Interviewer: The target is a putative transcriptional regulator from Lactobacillus, with this sequence: MKNRIKELRLKNHLTLRRLGKELDMYDSRISQYETGKRQPNIETWQKLADYFNVSVPYLQGFININIPNNFKFNSKKDAIDCIEKIMKALDISKEDLEKSIKDEKQD

The starting minibinder has this sequence: DDEKIKMKILLKDDEGEKEEIFEVLQSDSEEMILTKVLVNIIKVAFPDVYKDFKKEALKKAKELKKKGASPEEVKKQYMKIAQKHALKVLKKFN

Structure prediction before any mutation:
């Protein structure tokens, strides 16, 4: 599985050395994480995700939607907008889901 | 093996501040991860819809256990029910 550590480091204009200084990690270790030669433990994933302000699953490459690890909504409208974004990422049509639900309830 | 990934939702609006910390599993599918995010957004922002979701999900889980359904069938139904209630939020409040 290809993770997004290198992608996000480069988007933030960081060298391996600079990111290492920010996170108190050796640049060689970060390079190993980027290539998949070494897997971060969960504490390290959380630290990287917090630094880049993305969710751990997005950073790991498990999901393709860029969602934060910590959501902050200033209104219910913000929450609705986020629900809509996630539903679109699930590639679920409202009609397909409603049809599936009706089929199961008629059981 | 199955590491737990912590996520958090904070709603700070005119009615006050609500926070939910929840976990997804590293073994969760993309659909399950996103479904859990949906459920927890609803829990924080639309608690009456969440109550309806939880009641329906628990009832369905009991039915599936009686039938000896696989864990995959249970997960599939959980996700369908959660996504149905997310659609209800979008129809009613968007």
């Amino acid at each position: 599985m290809k993770n997004r550590i290198k992608e996000l480091r480069l988007k933030n204009h960081l060298t391996l050395r600079r990111l290492g200084k920010e996170l108190d990690m050796y640049d060689s270790r970060i390079s190993q994480y980027e290539t998949g030669k070494r897997q971060p433990n969960i504490e390290t994933w959380q630290k990287l995700a917090d630094y880049f302000n993305v969710s751990v699953p997005y950073l790991q490459g498990f999901i393709n939607i860029n969602i934060p690890n910590n959501f902050k909504f200033n209104s219910k409208k913000d929450a609705i907008d986020c629900i809509e974004k996630i539903m679109k990422a699930l590639d679920i049509s409202k009609e397909d889901l409603e049809k599936s639900i009706k089929d199961e309830k008629q059981d | 093996d199955d590491e737990k990934i912590k996520m958090k939702i904070l709603l700070k609006d005119d009615e006050g501040e609500k926070e939910e910390i929840f976990e997804v599993l590293q073994s969760d599918s993309e659909e399950m991860i996103l479904t859990k995010v949906l459920v927890n957004i609803i829990k924080v922002a639309f608690p009456d819809v969440y109550k309806d979701f939880k009641k329906e999900a628990l009832k369905k889980a009991k039915e599936l256990k009686k039938k000896g359904a696989s864990p995959e069938e249970v997960k599939k139904q959980y996700m369908k029910i959660a996504q149905k209630h997310a659609l209800k939020v979008l129809k009613k409040f968007n």

Every structure and binding outcome here is computed, and nothing is measured.

Does p.Val24Ile hurt the binder's binding?

Designer: No, it is predicted to help. Val24, on the binder's second strand, only grazes the target's Pro57. Isoleucine is a carbon larger and rests against that ring, probably filling a small gap. The binder's Gln26 also gains a hydrogen bond to the target's Gln60. This candidate becomes the baseline.

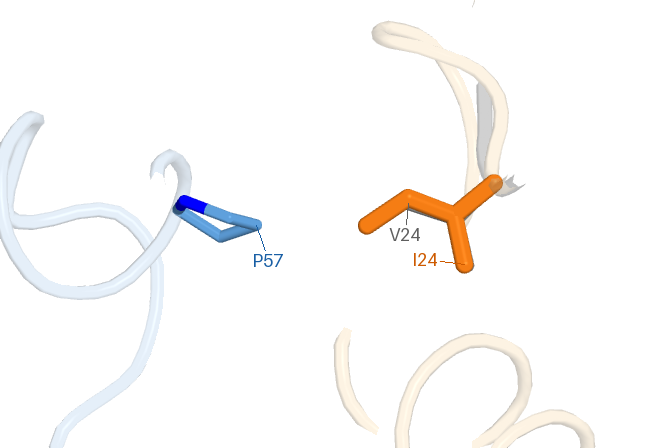
The p.Val24Ile swap beside the target's Pro57, with the old side chain gray, the new one orange and the target's residue blue. Dashes in these pictures mark polar contacts in a single prediction; the text goes by what most predictions agree on, which may be fewer bonds.

Interviewer: Does binding rise after p.Ile42Leu and p.Phe93Leu together?

Designer: No, predicted binding stays flat. Binder position 42 hardly reaches the target's Ile83 with either side chain. On the binder's third helix, Leu93 meets the target's Ile80 more fully than phenylalanine does, but neighbouring Asn94 lets go of it. The binder's Phe46 also picks up the target's Ile83. Contacts seem mostly reshuffled, and neither swap is kept.

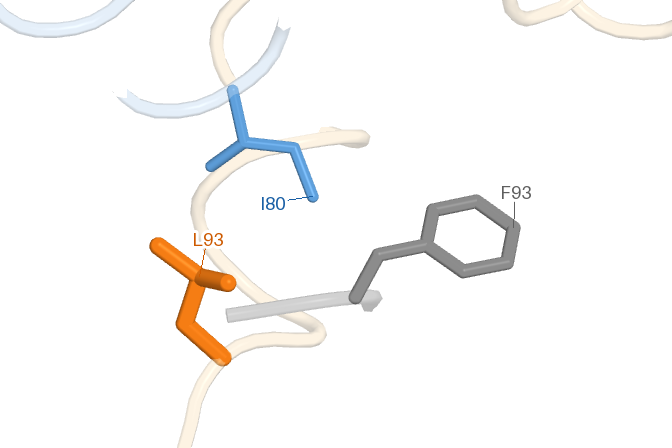
The p.Phe93Leu swap near the target's Ile80, with the old binder laid onto the new pose.

Interviewer: What is the verdict on p.Leu10Pro: tighter, looser or the same?

Designer: Looser, in the prediction. Leu10 sits in the binder's first strand, whose backbone pairs with the target's Phe71 and Phe73. Proline has no amide hydrogen to donate, and the bond to Phe71 disappears. The binder's Lys8 also loses its backbone bond to the target's Asn69 and its contact with Asn70. Disrupted strand pairing likely outweighs the new packing elsewhere, so leucine stays.

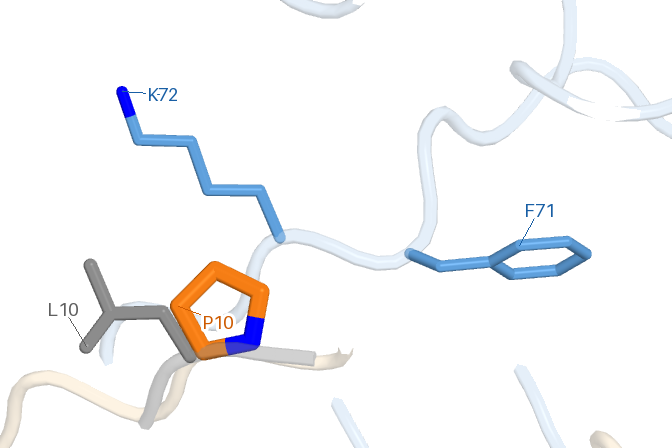
The p.Leu10Pro swap by the target's Phe71 and Lys72, with the old binder overlaid on the new pose.

Interviewer: Does p.Gln83Lys hurt binding?

Designer: No, modelled binding is essentially unchanged. Gln83, on the binder's third helix, lies against the target's Met87 and Leu90. Lysine keeps Met87 but trades Leu90 for a salt bridge to the target's Asp91. Charge pairs often give little net benefit because water competes for them, which may apply here. The baseline stands.

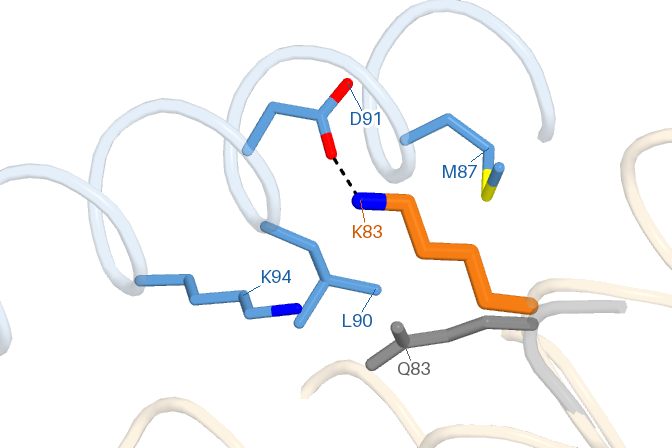
The p.Gln83Lys swap among the target's Met87, Leu90, Asp91 and Lys94.

Interviewer: Does binding go up with p.Leu10Val?

Designer: No, it is predicted to stay level. Valine loses the contact with the target's Lys72 but preserves the backbone bonds to its Phe71 and Phe73. Set beside the proline result, this suggests the backbone matters more here than side-chain reach. The swap is not kept.

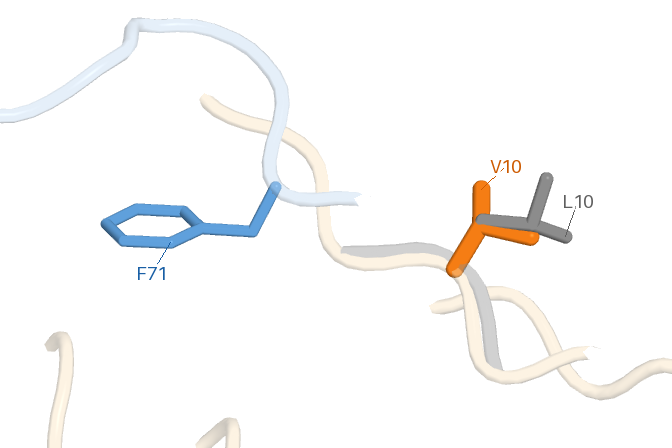
The p.Leu10Val swap by the target's Phe71, with the old binder superimposed on the new pose.

Interviewer: Is p.Gln26Phe tighter, looser or the same?

Designer: Looser, as computed. Gln26, in a binder loop, hydrogen-bonds to the target's Gln60. Phenylalanine leans on the target's Ile42 and Gln60, but its ring cannot make that bond. The site probably prefers a polar partner to extra bulk, and glutamine remains.

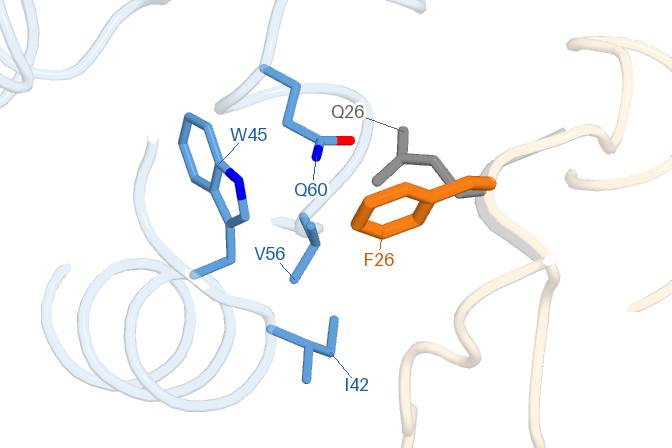
The p.Gln26Phe swap near the target's Ile42, Trp45, Val56 and Gln60, with the old binder laid onto the new pose.

Interviewer: Does combining p.Glu3Tyr with p.Leu34Phe hurt binding?

Designer: Yes, it hurts predicted binding. The binder's loop residue Glu3 touches the target's Ile42, whereas tyrosine finds no lasting partner. On the binder's first helix, Phe34 keeps leucine's contacts with the target's Ile65, Ile86, Ala89 and Leu90, and adds Ile67. However, the binder's Gln26 and Glu30 lose their hydrogen bonds to the target's Gln60 and Asn64. The larger ring may disturb the fit, but neither swap can be blamed alone, and both are dropped.

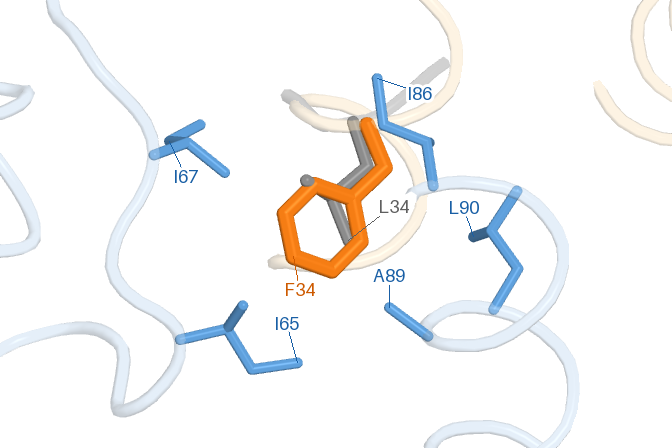
The p.Leu34Phe swap amid the target's Ile65, Ile67, Ile86, Ala89 and Leu90.

Interviewer: Does binding rise after p.Ile5Phe?

Designer: Yes, it is predicted to rise. Early in the binder's first strand, phenylalanine meets the target's Ile42 and Val56 just as isoleucine does, but its broad ring plausibly covers this hydrophobic patch better. The binder's Met7 also gains contact with the target's Ile67 and Asn69, and the binder's Gln26 with the target's Phe62. Phe5 joins Ile24 in the baseline.

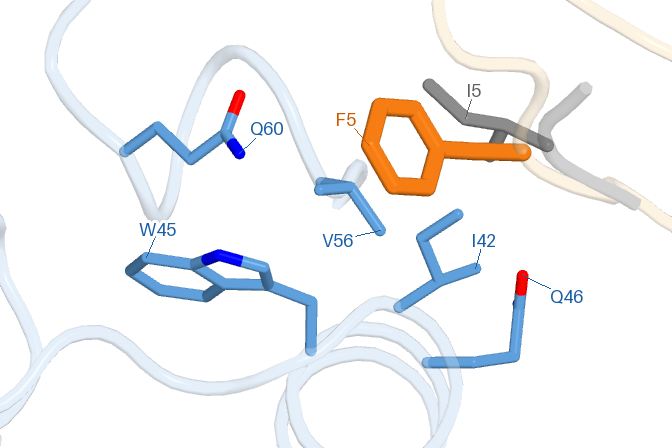
The p.Ile5Phe swap with the target's Ile42, Trp45, Gln46, Val56 and Gln60.

Interviewer: What is your verdict on p.Glu30Leu together with p.Gln83Val?

Designer: Tighter, by prediction. On the binder's first helix, Leu30 gives up glutamate's hydrogen bonds to the target's backbone but stays against its Ile63 and Ile65, neighbours that should suit a nonpolar side chain. The binder's Val83 keeps the target's Met87, and exchanges Leu90 and a hydrogen bond to Lys94 for Ile92 and Leu97. Better hydrophobic matching may explain the gain, though this candidate cannot divide the credit. Both swaps enter the baseline.

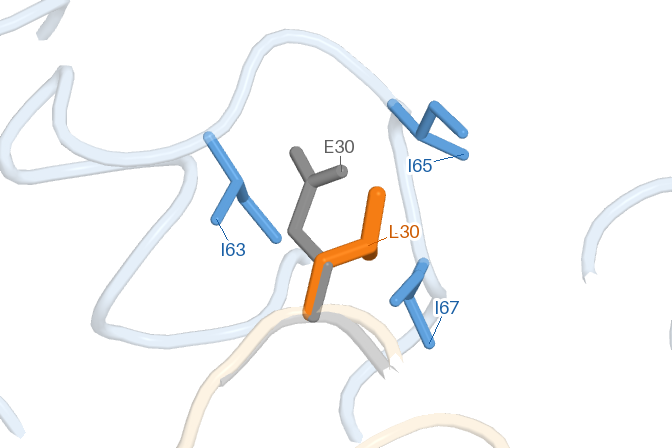
The p.Glu30Leu swap beside the target's Ile63, Ile65 and Ile67, with the old binder overlaid on the new pose.

Interviewer: Does p.Glu3Ile do any harm?

Designer: No, computed binding hardly moves. Either side chain in this binder loop touches the target's Ile42. Far away, the binder's Lys84 and Leu87 pick up the target's Leu97 and Lys94, to no evident benefit. Making position 3 hydrophobic appears to add little, so glutamate stays.

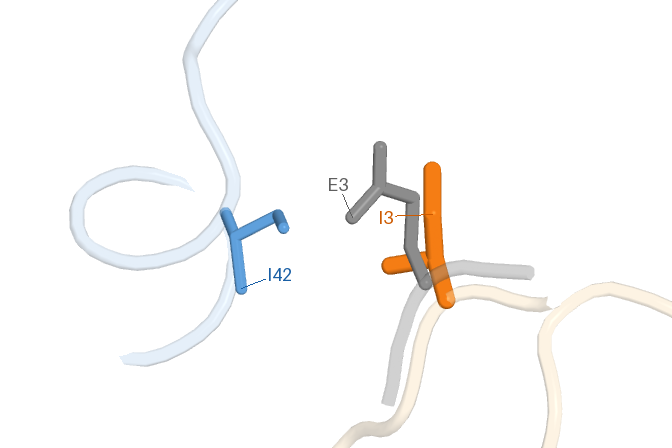
The p.Glu3Ile swap next to the target's Ile42.

Interviewer: Does binding increase with p.Leu10Phe?

Designer: No, it stays flat in the model. Like leucine, phenylalanine lies along the target's Lys72 and maintains the backbone pairing with its Phe71 and Phe73. This fits the idea that the position accepts varied side chains as long as the strands stay paired. The baseline is unchanged.

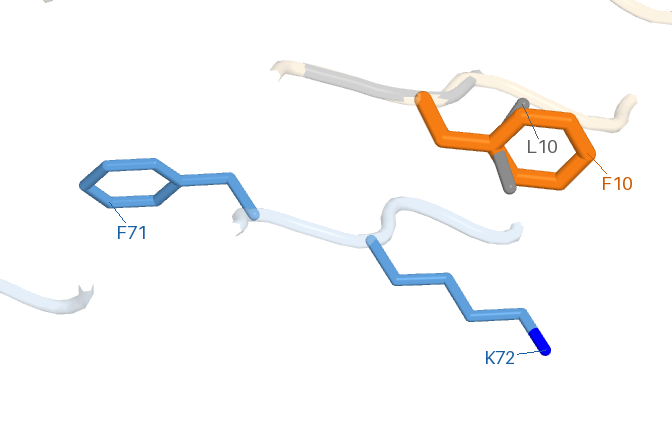
The p.Leu10Phe swap alongside the target's Phe71 and Lys72.

Interviewer: Tighter, looser or the same for p.Phe5Gly?

Designer: Much looser, the prediction says. In the baseline, the binder's Phe5 nestles against the target's Ile42, Trp45 and Val56. Glycine has no side chain and only skims the target's Gln46 and Val56. The binder's Gln26 also loses its bond to the target's Gln60. Uncovering the hydrophobic patch is the likely cost, and glycine's flexibility may unsettle the strand too. Phe5 is retained.

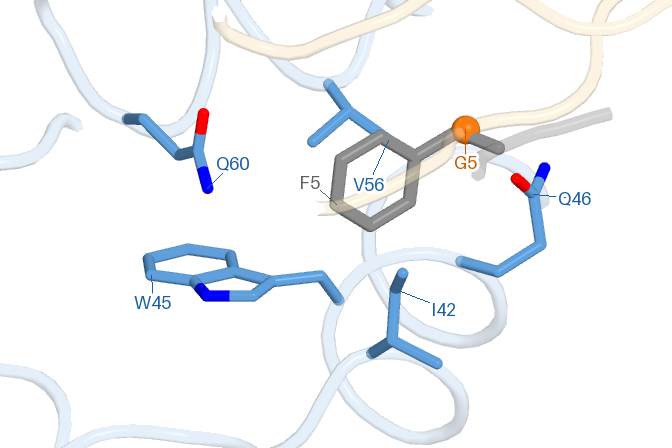
The p.Phe5Gly swap with the target's Ile42, Trp45, Gln46, Val56 and Gln60.

Interviewer: Does p.Lys84Tyr hurt binding?

Designer: No, expected binding is about the same. Lys84, on the binder's third helix, rests on the target's Ile101, while tyrosine makes no consistent contact. That interaction therefore looks dispensable, but the swap brings no gain and is left out.

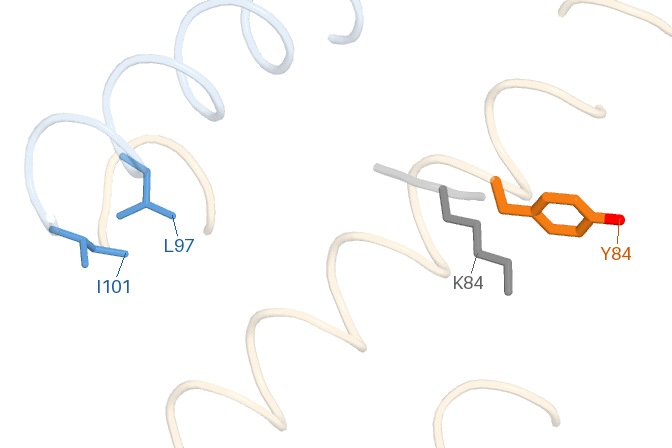
The p.Lys84Tyr swap near the target's Leu97 and Ile101.

Interviewer: Does binding rise after p.Val37Leu?

Designer: No, it is predicted to hold steady. From the binder's first helix, both side chains touch the target's Phe71 and Ile86, and the adjacent binder residue Leu38 gains contact with the target's Met87. There seems to be room for an extra carbon but no reward for it. Valine stays.

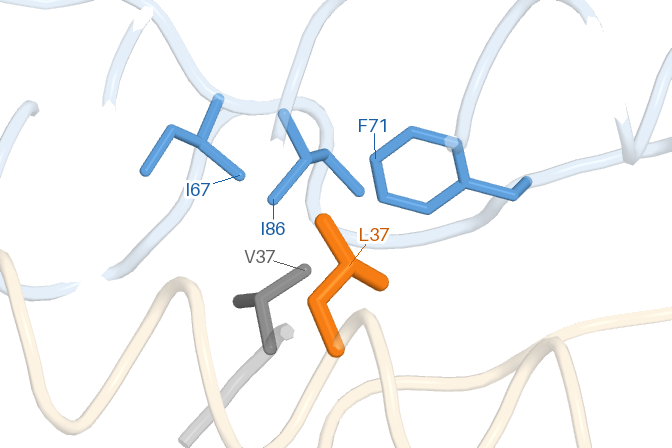
The p.Val37Leu swap among the target's Ile67, Phe71 and Ile86.

Interviewer: How do you judge p.Val83Lys: tighter, looser or the same?

Designer: The same, as modelled. Lysine keeps the target's Met87 and reaches its Leu90 in place of Ile92 and Leu97, presumably using its long hydrocarbon stem. Lysine now matches both glutamine and valine here, which hints that the binder's Leu30 drives the earlier joint gain, although that swap is never examined alone. The baseline keeps Val83.

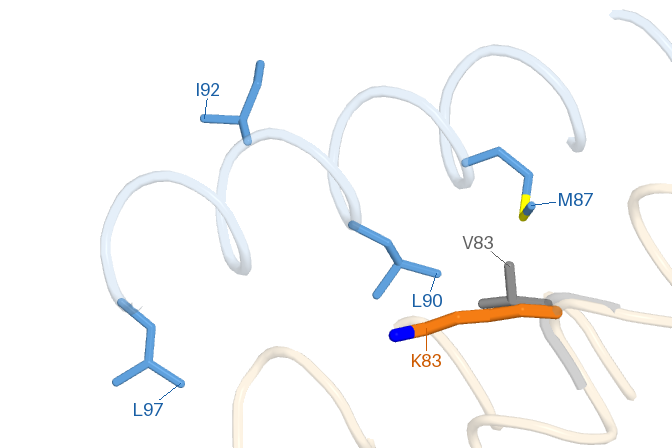
The p.Val83Lys swap amid the target's Met87, Leu90, Ile92 and Leu97.

Interviewer: Do p.Met7Phe and p.Val37Ile together hurt binding?

Designer: Yes, predicted binding suffers. In the binder's first strand, Met7 touches the target's Asn69, and phenylalanine adds Ser55, Ile67 and Phe71. The binder's Ile37 keeps valine's partners. Yet the binder's Lys6 loses its backbone hydrogen bond to the target's Asn69, and the binder's Ile33 leaves the target's Pro57. Both enlarged side chains meet the target's Phe71, so crowding is plausible, though their effects cannot be separated. Neither is carried forward.

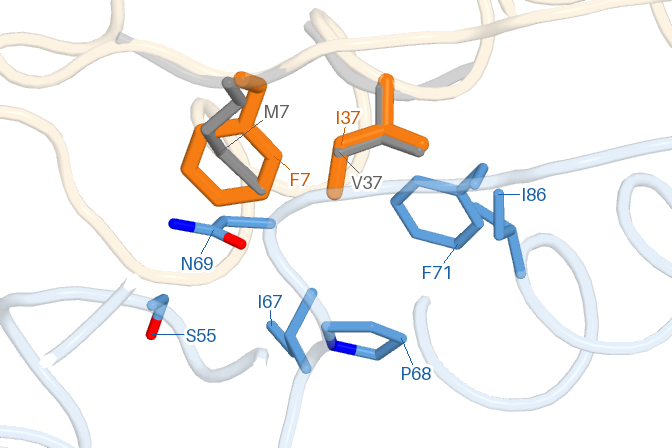
The p.Met7Phe and p.Val37Ile swaps with the target's Ser55, Ile67, Pro68, Asn69, Phe71 and Ile86.

Interviewer: Does binding go up with p.Val89Met plus p.Phe93Val?

Designer: No, computed binding stays flat. Both original residues, late in the binder's third helix, only brush the target. The new methionine settles on the target's Ile83 and the new valine on its Ile80. Meanwhile, the binder's Leu38 and Asn94 lose the target's Ile86 and Ile80, respectively. Gains and losses may cancel, and the baseline stands.

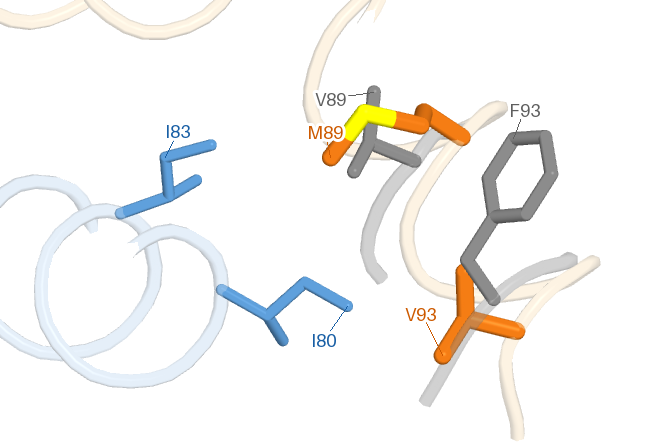
The p.Val89Met and p.Phe93Val swaps beside the target's Ile80 and Ile83.

Interviewer: What is the verdict on p.Gln77Ile?

Designer: The same predicted binding. Gln77, on the binder's third helix, scarcely reaches the target's Glu104, and isoleucine has no stable contact. The position probably lies too far out to matter, and the swap is not adopted.

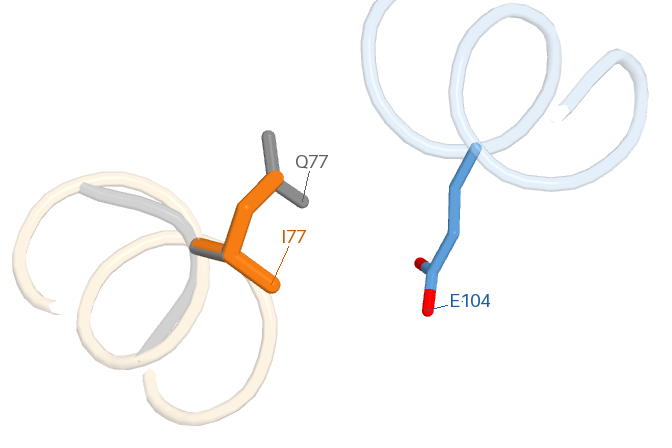
The p.Gln77Ile swap near the target's Glu104.

Interviewer: Which candidate is best overall?

Designer: The one carrying p.Ile5Phe, p.Val24Ile, p.Glu30Leu and p.Gln83Val. It is predicted to bind far better than the starting design, with a confidently modelled interface.

Its sequence is: DDEKFKMKILLKDDEGEKEEIFEILQSDSLEMILTKVLVNIIKVAFPDVYKDFKKEALKKAKELKKKGASPEEVKKQYMKIAVKHALKVLKKFN

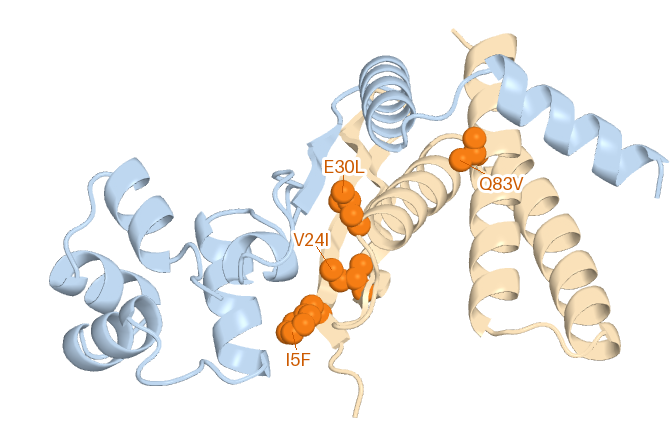
The whole final complex, with the target pale blue, the binder pale orange and the side chains that differ from the start as orange spheres.

Interviewer: What does this target want from a binder?

Designer: The predictions favor a first strand whose backbone, from binder positions 6 to 12, pairs with the target's Asn69, Phe71 and Phe73. Leucine, valine and phenylalanine all serve at position 10. Around that strand, they favor an aromatic ring at binder position 5 over the target's Ile42, Trp45 and Val56, isoleucine at 24 against the target's Pro57, and glutamine at 26 to hydrogen-bond with the target's Gln60.

On the binder's helices, they favor leucine at 30 beside the target's Ile63 and Ile65, with either valine or lysine at 83. The binder's Leu34, Val37, Leu38, Ile41, Leu87 and Leu90 supply a nonpolar surface for the target's helical face around Ile83, Ile86 and Met87, though most of these are never varied.

The predictions disfavor proline at binder position 10, phenylalanine at 26 and especially glycine at 5, along with the bulkier pairs tried at 3 and 34 and at 7 and 37. Extra packing can accompany weaker predicted binding when the strand's hydrogen bonds give way, while swaps at the fringe, such as 77, 84, 89 and 93, change little.